Student: The target is a DUF167 domain-containing protein from Pirellulaceae.

Target sequence: MIEVAVHAKPGASKNVVGGTHDGRLQVRVTAPADKGKANAAIRKVLGKALSIPPSSIELISGATSRQKRFAIDADAQTADRIQNELQRLMTSG

Starting nanobody: QVQLVESGGGVVQAGGSLRLSCAASGSTSNIESMAWYRQAPGNVRRLVAAIYIIINTINYEDSVRGRFTISRDNAENTVSLQMNSLKPEDTAIYYCNVTRLNLRTGIIVSSWGQGTQVTVSS

This is the structural model for those sequences.
């Protein structure tokens, strides 16, 4: 189990995962800031960026906030891969 | 790297009150949440109450809402749980939990206390 801090930008021109905002992984989605729509879109784009199913990603806090906290259900080997990918995504813009 | 010191547990009669306290020391920058969990014998550890500091939100387990109050002392990095109207069902080991953001990875890291026993006798 890995927990990731996300800074969400709904209503963006395209879906992008990468870069940081205040130490948080930046996630841009085209979905509007409507409750639930942005959160579902974030799970999808984050899952794609990390090569994991969206069903393994659960919102823990920040349903109505740009600062969101997600849990990722992964075994130890998958968790190590995800940690490396997160570090790469945090440093890319 | 965060050390958590819990206090305030004990034995109390049903209907009574206890106040738990947890002091965080060591590497206490970038705290994301402070929380209390509990584990009754034969059960899994479950959330009782949490303060999500960045979003300034407090969550309670339904069974304790209105009876328990979580609070934070900013100056001391201390989280407390005021437990009123205690019931035998509240008997458990109570654990302090603090999470921090790793700014390099964006991963949230947990630290746990050793636990303090709360026993509510009827």
């Amino acid at each position: 189990m890995i927990e990731v801090a996300v800074h969400a930008k709904p209503g963006a021109s395209k879906n992008v995962v990468g870069g940081t905002h205040d130490g948080r992984l930046q996630v841009r989605v085209t979905a509007p800031a409507d409750k639930g729509k942005a959160n579902a879109a974030i799970r999808k784009v984050l899952g794609k960026a990390l090569s994991i199913p969206p069903s393994s990603i659960e919102l823990i806090s920040g349903a109505t906030s740009r600062q969101k906290r997600f849990a990722i259900d992964a075994d130890a080997q998958t968790a190590d891969r995800i940690q490396n990918e997160l570090q790469r995504l945090m440093t890319s813009g | 790297q965060v050390q958590l010191v819990e206090s305030g547990g004990g034995v109390v009669q049903a209907g009574g009150s206890l106040r738990l306290s947890c002091a965080a020391s060591g590497s206490t920058s970038n705290i994301e949440s402070m929380a209390w969990y509990r584990q009754a014998p034969g059960n899994v550890r479950r959330l009782v109450a949490a303060i999500y500091i960045i979003i300034n939100t407090i969550n309670y387990e339904d069974s304790v809402r209105g009876r328990f109050t979580i609070s934070r002392d900013n100056a001391e990095n201390t989280v407390s749980l005021q437990m009123n109207s205690l019931k035998p069902e509240d008997t458990a080991i109570y654990y302090c939990n603090v999470t921090r953001l790793n700014l390099r990875t964006g991963i949230i890291v947990s630290s746990w206390g050793q636990g303090t026993q709360v026993t509510v006798s009827s």

Tutor: Every structure and binding outcome here is a computed prediction, with no experimental measurement behind it.

Student: Numbering straight along each chain, the first variant gives the binder Ile55Pro, Thr105Ala and Ile107Val. In CDR2, Ile55 grazes target Ser61, Gly62, Ser65 and Gln67. In CDR3, Thr105 brushes target Leu86, Gln87 and Met90, and Ile107 rests against Ile2, Gln83 and Leu86. What happens?

Tutor: Predicted binding is much weaker, with no reliable placement of the binder. Proline may distort CDR2, or valine may underfill a largely hydrophobic patch, but the effects can't be separated.

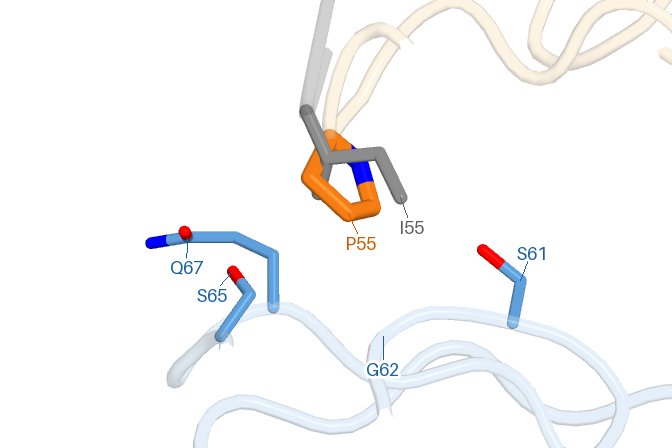
Ile55Pro near target Ser61, Gly62, Ser65 and Gln67, with the old side chain gray, the new one orange and target residues blue. The close-ups each come from a single predicted structure, whose polar contacts are dashed; only those that persist from model to model count as bonds in the text.

Student: What about Thr99Ser alone? This CDR3 threonine lies against target Arg69.

Tutor: The calculation favors it, and it becomes the incumbent. Ser99 hydrogen-bonds to Arg69, and binder Ile55 settles against target Ser61. Losing the methyl group probably frees the hydroxyl to face the arginine.

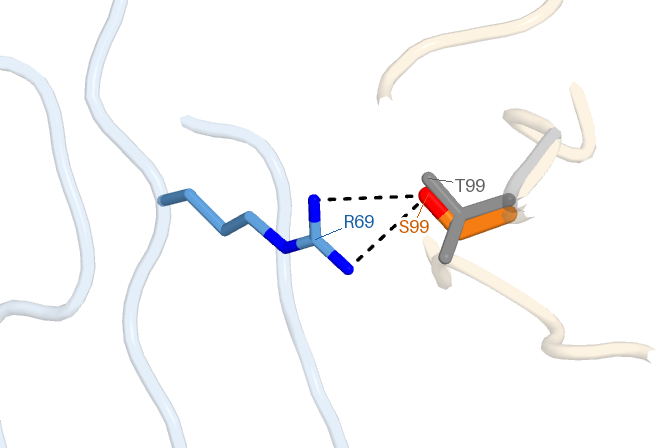
Thr99Ser beside target Arg69.

Student: Next come Ile55Asn, Arg104Met and Ile107Asn. Ile55 now touches target Ser61 and Gln67, Arg104 hydrogen-bonds to target Gln87, and Ile107 sits on target Ile2, Gln83 and Leu86.

Tutor: This is strongly disfavored by the calculation, which finds no dependable binding mode. Two hydrophobic contact residues turn polar and a hydrogen-bonding side chain goes, any of which could contribute.

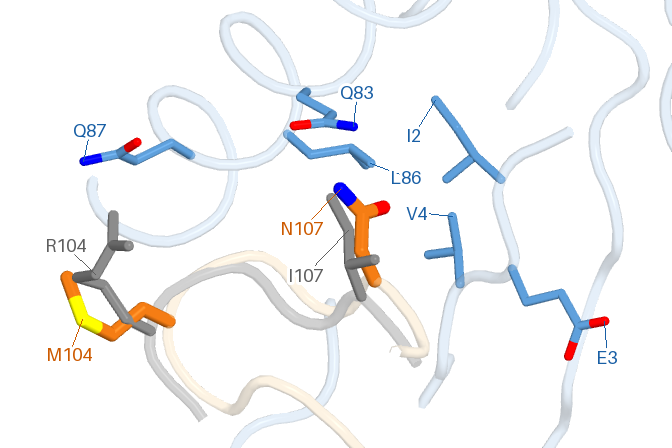
Ile107Asn and Arg104Met overlaid on the incumbent's pose, near target Ile2, Gln83, Leu86 and Gln87.

Student: And Ile54Val, where the CDR2 isoleucine leans on target Arg24 and Gln67?

Tutor: Predicted binding is essentially unchanged, so the incumbent keeps Ile54. Valine reaches both target residues, suggesting that the extra carbon adds little.

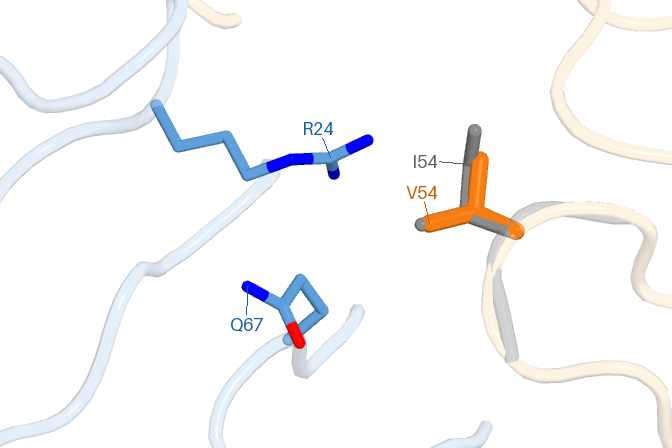
Ile54Val with target Arg24 and Gln67.

Student: Suppose we combine Tyr52Ser, Ser99Val, Thr105Ile and Gly106Ser. Tyr52 covers target Ser61, Ser99 bonds to target Arg69, Thr105 skims the target helix around Gln87, and Gly106 forms a main-chain hydrogen bond with target Ala5.

Tutor: Predicted binding drops sharply, and no trustworthy complex emerges. Valine lacks the hydroxyl that engages Arg69, and serine can't replace an aromatic ring, though neither is singled out as the cause.

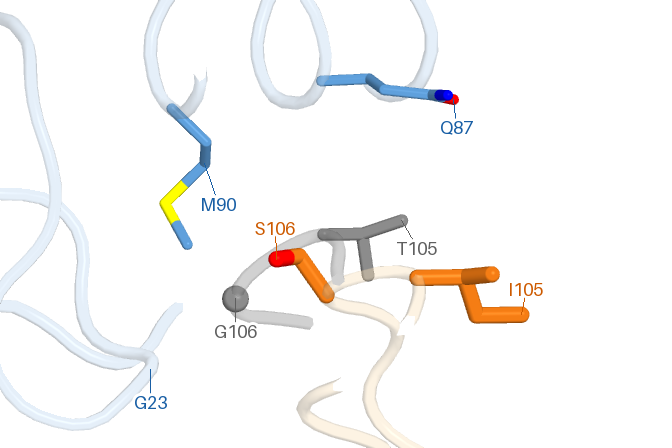
Gly106Ser and Thr105Ile on the incumbent's pose, near target Gly23, Gln87 and Met90.

Student: How do Ser33Glu, Tyr52Arg, Ile55Tyr and Leu101Glu fare? Ser33, in CDR1, hydrogen-bonds to target Arg69. Tyr52 and Ile55 meet target Ser61, Ile55 also meets Gln67, and Leu101 lies along target Arg24.

Tutor: The calculation heavily disfavors them and leaves the binder's position uncertain. Glutamates near arginines sound attractive, but three new charges and a bulky ring may not fit where neutral side chains sit closely.

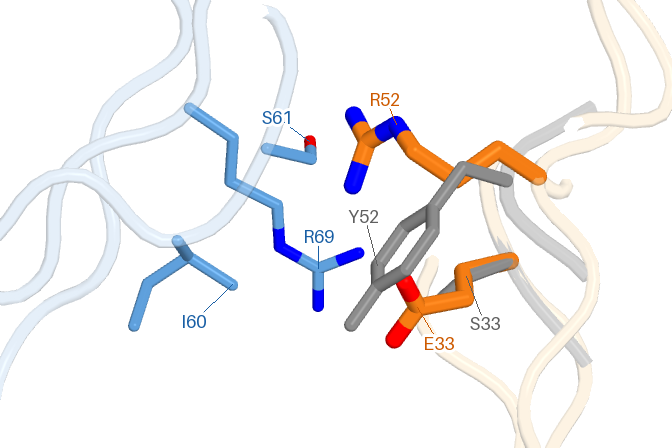
Tyr52Arg and Ser33Glu on the incumbent's pose, with target Ile60, Ser61 and Arg69.

Student: Take Ile53Val, Leu103Ile, Arg104Glu and Gly106Ala. Ile53 has no persistent target contact, and Leu103 only grazes target Asp22, Gly23 and Met90. Arg104 bonds to target Gln87, and Gly106 to the backbone of target Ala5.

Tutor: Predicted binding is stronger, and all four enter the incumbent. Ala106 keeps the backbone bond and nestles against target Arg24, Leu25 and Met90. Ile103 rests on Gly23, Glu104 merely brushes Gln87 and Met90, and Val53 still lacks a steady partner. Alanine's methyl plausibly fills a small hollow, though the credit belongs to the group. The hydrogen bond from Arg104 appears dispensable.

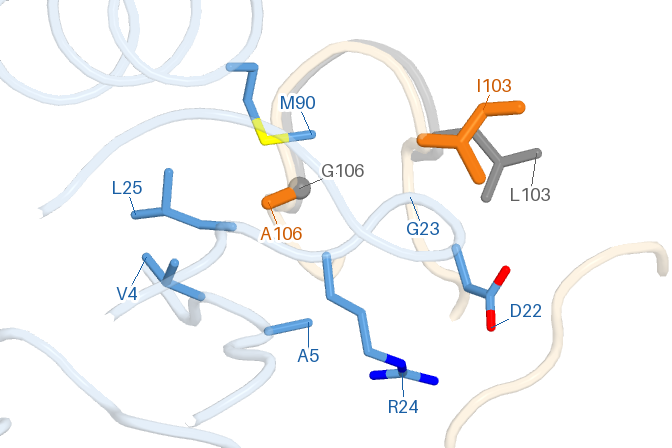
Gly106Ala and Leu103Ile among target Ala5, Gly23, Arg24, Leu25 and Met90.

Student: What of Glu32Trp, Tyr52Trp and Ala106Trp? Glu32, in CDR1, makes a salt bridge with target Arg24, Tyr52 touches target Ile60 and Ser61, and Ala106 has the contacts you just described.

Tutor: Predicted binding is far weaker, without a credible docked arrangement. The salt bridge can't form, and tryptophan is probably too large for the space around binder position 106.

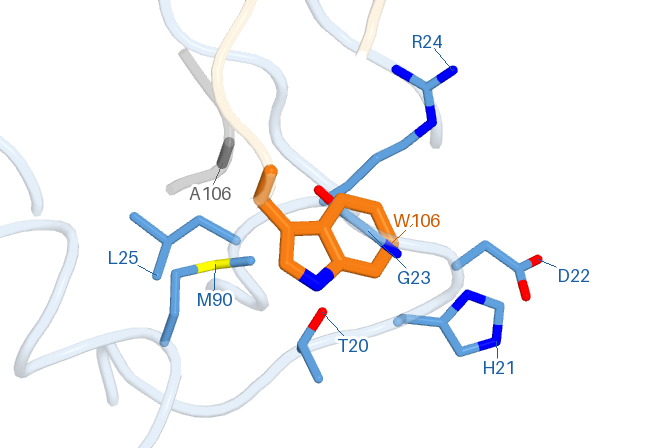
Ala106Trp on the incumbent's pose, near target Gly23, Arg24, Leu25 and Met90.

Student: Consider Ile54Glu, Ile55Glu, Ala106Leu and Ile108Asp. Ile54 meets target Arg24 and Gln67, Ile55 target Ser61, and Ala106 the hollow by target Leu25. Ile108 hydrogen-bonds backbone to backbone with target Glu3 and lies against Glu3, Ala5 and Arg69.

Tutor: They are strongly disfavored, and the calculation can't place the binder with confidence. Three hydrophobic contact residues become acids, with Asp108 potentially repelled by Glu3. Leu106 may also crowd its site.

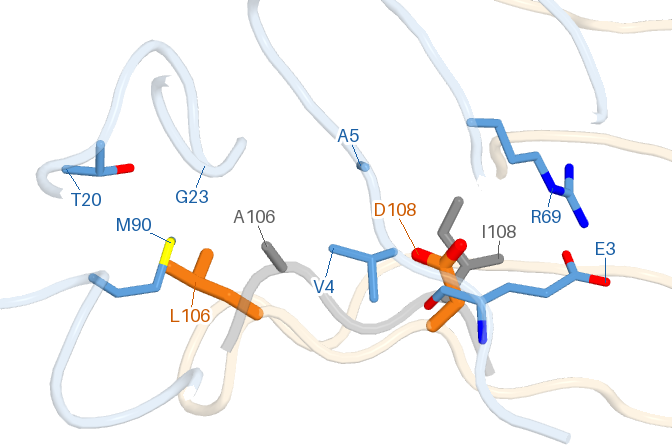
Ala106Leu and Ile108Asp on the incumbent's pose, near target Glu3, Ala5, Arg69 and Met90.

Student: Then Tyr52Phe, Ile103Lys, Glu104Asp and Ile108Arg? Tyr52 touches target Ile60 and Ser61, Ile103 touches target Gly23, and Glu104 skims target Gln87 and Met90. Ile108 spans target Glu3, Ala5 and Arg69.

Tutor: Predicted binding falls a long way, with no reliable complex to inspect. Arg108 would put a positive charge beside Arg69 in place of a hydrophobic contact. That is a reasonable suspect, but the result doesn't judge each substitution individually.

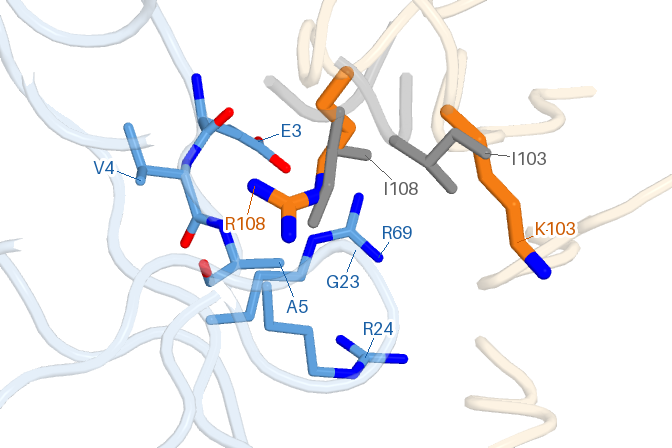
Ile108Arg and Ile103Lys on the incumbent's pose, with target Glu3, Ala5, Gly23 and Arg69.

Student: Another variant has Ser99Glu, Thr105Asp and Ala106Leu. Ser99 bonds to target Arg69, Thr105 lightly touches target Leu86, Gln87 and Met90, and Ala106 tucks against target Arg24, Leu25 and Met90.

Tutor: The calculation disfavors it by a wide margin and yields no convincing pose. Every variant with something larger than alanine at 106 has fared this way, which suggests limited room, although each carries other substitutions.

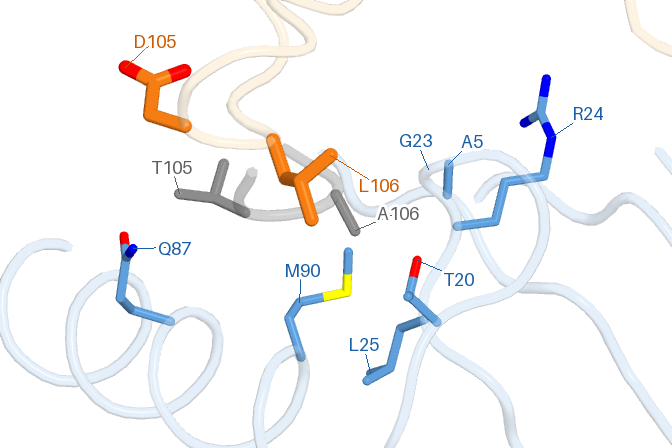
Ala106Leu and Thr105Asp on the incumbent's pose, near target Arg24, Leu25, Gln87 and Met90.

Student: What happens with Ser33Thr, Tyr52Phe, Ile55Leu and Thr105Ala? Ser33 bonds to target Arg69, Tyr52 meets target Ile60 and Ser61, Ile55 meets Ser61 too, and Thr105 grazes the target helix.

Tutor: Predicted binding is much weaker. Thr33 keeps the hydrogen bond and Ala105 still grazes the helix, but Phe52 hardly reaches Ser61, and Leu55 only brushes target Ser65 and Gln67. Binder Glu104 gains a backbone hydrogen bond to target Gln87, while binder Ile54 and Leu101 lose their hold on target Arg24, and binder Ile107 on target Ile2. Conservative changes together seem to loosen the whole fit.

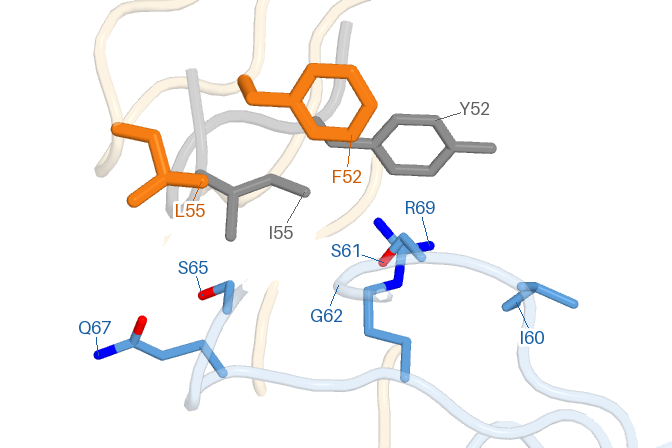
Ile55Leu and Tyr52Phe near target Ile60, Ser61, Ser65 and Gln67.

Student: And Ser29Arg, Arg100Gln and Ile103Lys? Neither Ser29 nor Arg100 contacts the target consistently, while Ile103 rests on target Gly23.

Tutor: This variant is favored by the calculation and takes over as incumbent. Lys103 stays against Gly23 and adds a salt bridge with target Asp22, although binder Ile55 loses its packing with target Ser61. Arg29 and Gln100 have no steady partners, so the new charge pair is the likeliest explanation, without being isolated. The earlier variant containing Lys103 probably suffered from its other substitutions.

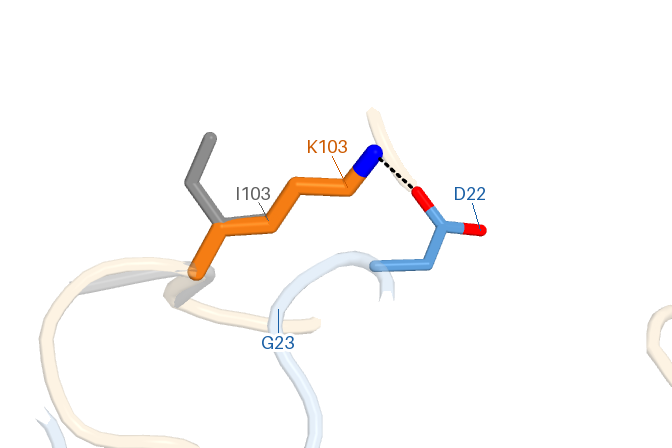
Ile103Lys beside target Asp22 and Gly23.

Student: How about Glu32Tyr, Leu101Ile and Glu104Asp? Glu32 pairs with target Arg24, Leu101 lies on target Gly23 and Arg24, and Glu104 just reaches target Gln87 and Met90.

Tutor: Predicted binding weakens greatly, and no pose can be trusted. Removing the charge at 32 while reshaping 101 may disturb the grip on Arg24 twice over.

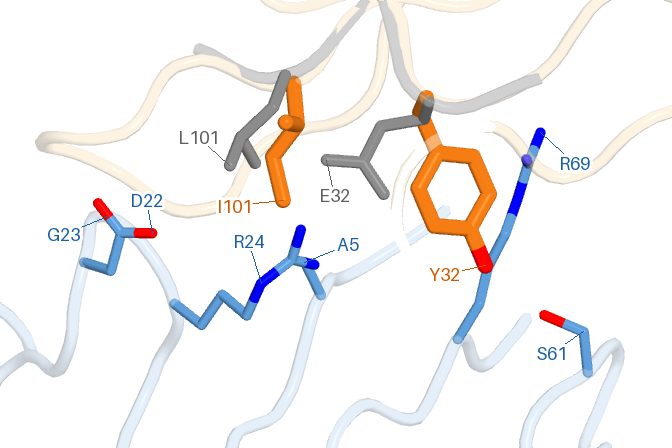
Glu32Tyr and Leu101Ile on the incumbent's pose, near target Gly23 and Arg24.

Student: What does Glu32Leu do by itself, replacing that same partner of target Arg24?

Tutor: It is strongly disfavored by the calculation. The binder adopts a different pose, with Leu32 against target Gln87 and making a backbone hydrogen bond to it. This lone substitution suggests that the salt bridge anchors the orientation, consistent with the tryptophan and tyrosine variants.

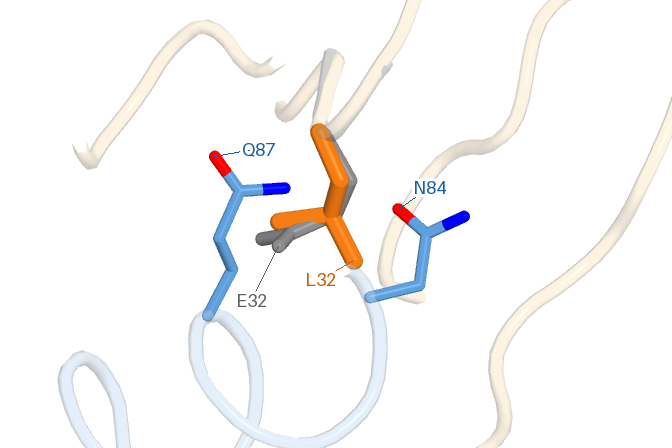
Glu32Leu with the old binder overlaid on the new pose, near target Asn84 and Gln87.

Student: Now Ile54Leu, Leu101Ile and Thr105Asn. Ile54 touches target Arg24 and Gln67, Leu101 touches target Gly23 and Arg24, and Thr105 now sits against target Gln87.

Tutor: Predicted binding is far weaker. Leu54 only skims Arg24, Ile101 shifts to target Ala5 and Arg24, and Asn105 meets target Leu86 and Gln87. Binder Lys103 also loses its salt bridge with target Asp22. Altered side-chain branching may unsettle the fit around that target loop.

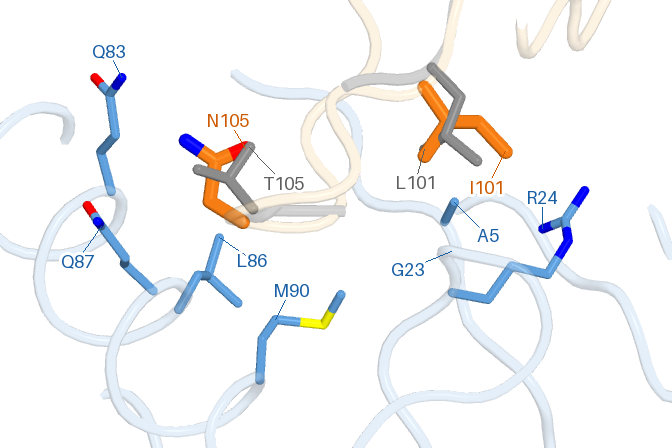
Leu101Ile and Thr105Asn near target Ala5, Arg24, Leu86 and Gln87.

Student: Which design is best overall?

Tutor: The incumbent carrying Ser29Arg, Ile53Val, Thr99Ser, Arg100Gln, Leu103Lys, Arg104Glu and Gly106Ala relative to the start. Its predicted binding is much stronger than the starting nanobody's, and its interface is modelled with confidence.

Final sequence: QVQLVESGGGVVQAGGSLRLSCAASGSTRNIESMAWYRQAPGNVRRLVAAIYVIINTINYEDSVRGRFTISRDNAENTVSLQMNSLKPEDTAIYYCNVSQLNKETAIIVSSWGQGTQVTVSS

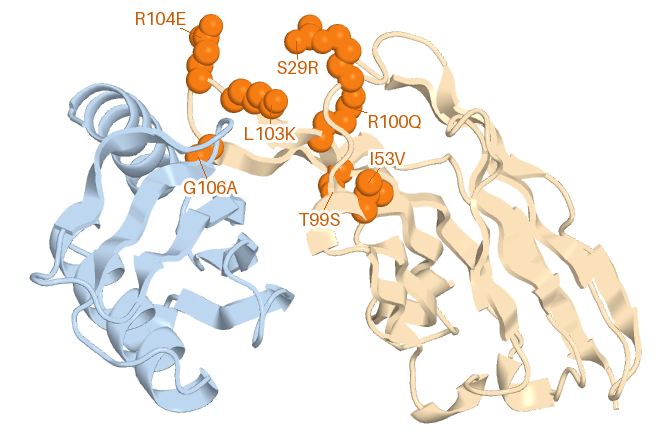
The final complex, target pale blue and binder pale orange, with side chains that differ from the start as orange spheres.

Student: So what does this target want from a binder?

Tutor: The predictions favor a CDR3 that pairs with the target's first strand, through backbone bonds from binder Ala106 to target Ala5 and binder Ile108 to target Glu3. They favor a tiny side chain at 106 and hydrophobic ones at 107 and 108, with Ile107 against target Ile2 and Leu86.

Target Arg24 is best served by an acid at binder 32, flanked by Leu101 and isoleucine or valine at 54. Target Arg69 suits small hydroxyl side chains at 33 and 99, target Asp22 suits lysine at 103, and binder Tyr52 and Thr105 stay against target Ser61 and Gln87 respectively.

Avoid replacing Glu32 with an uncharged hydrophobic residue, the clearest warning since one substitution isolates it. The combined variants argue, less directly, against bulk at 106, polar or charged replacements for the contacting isoleucines, and several simultaneous shape changes at established contacts.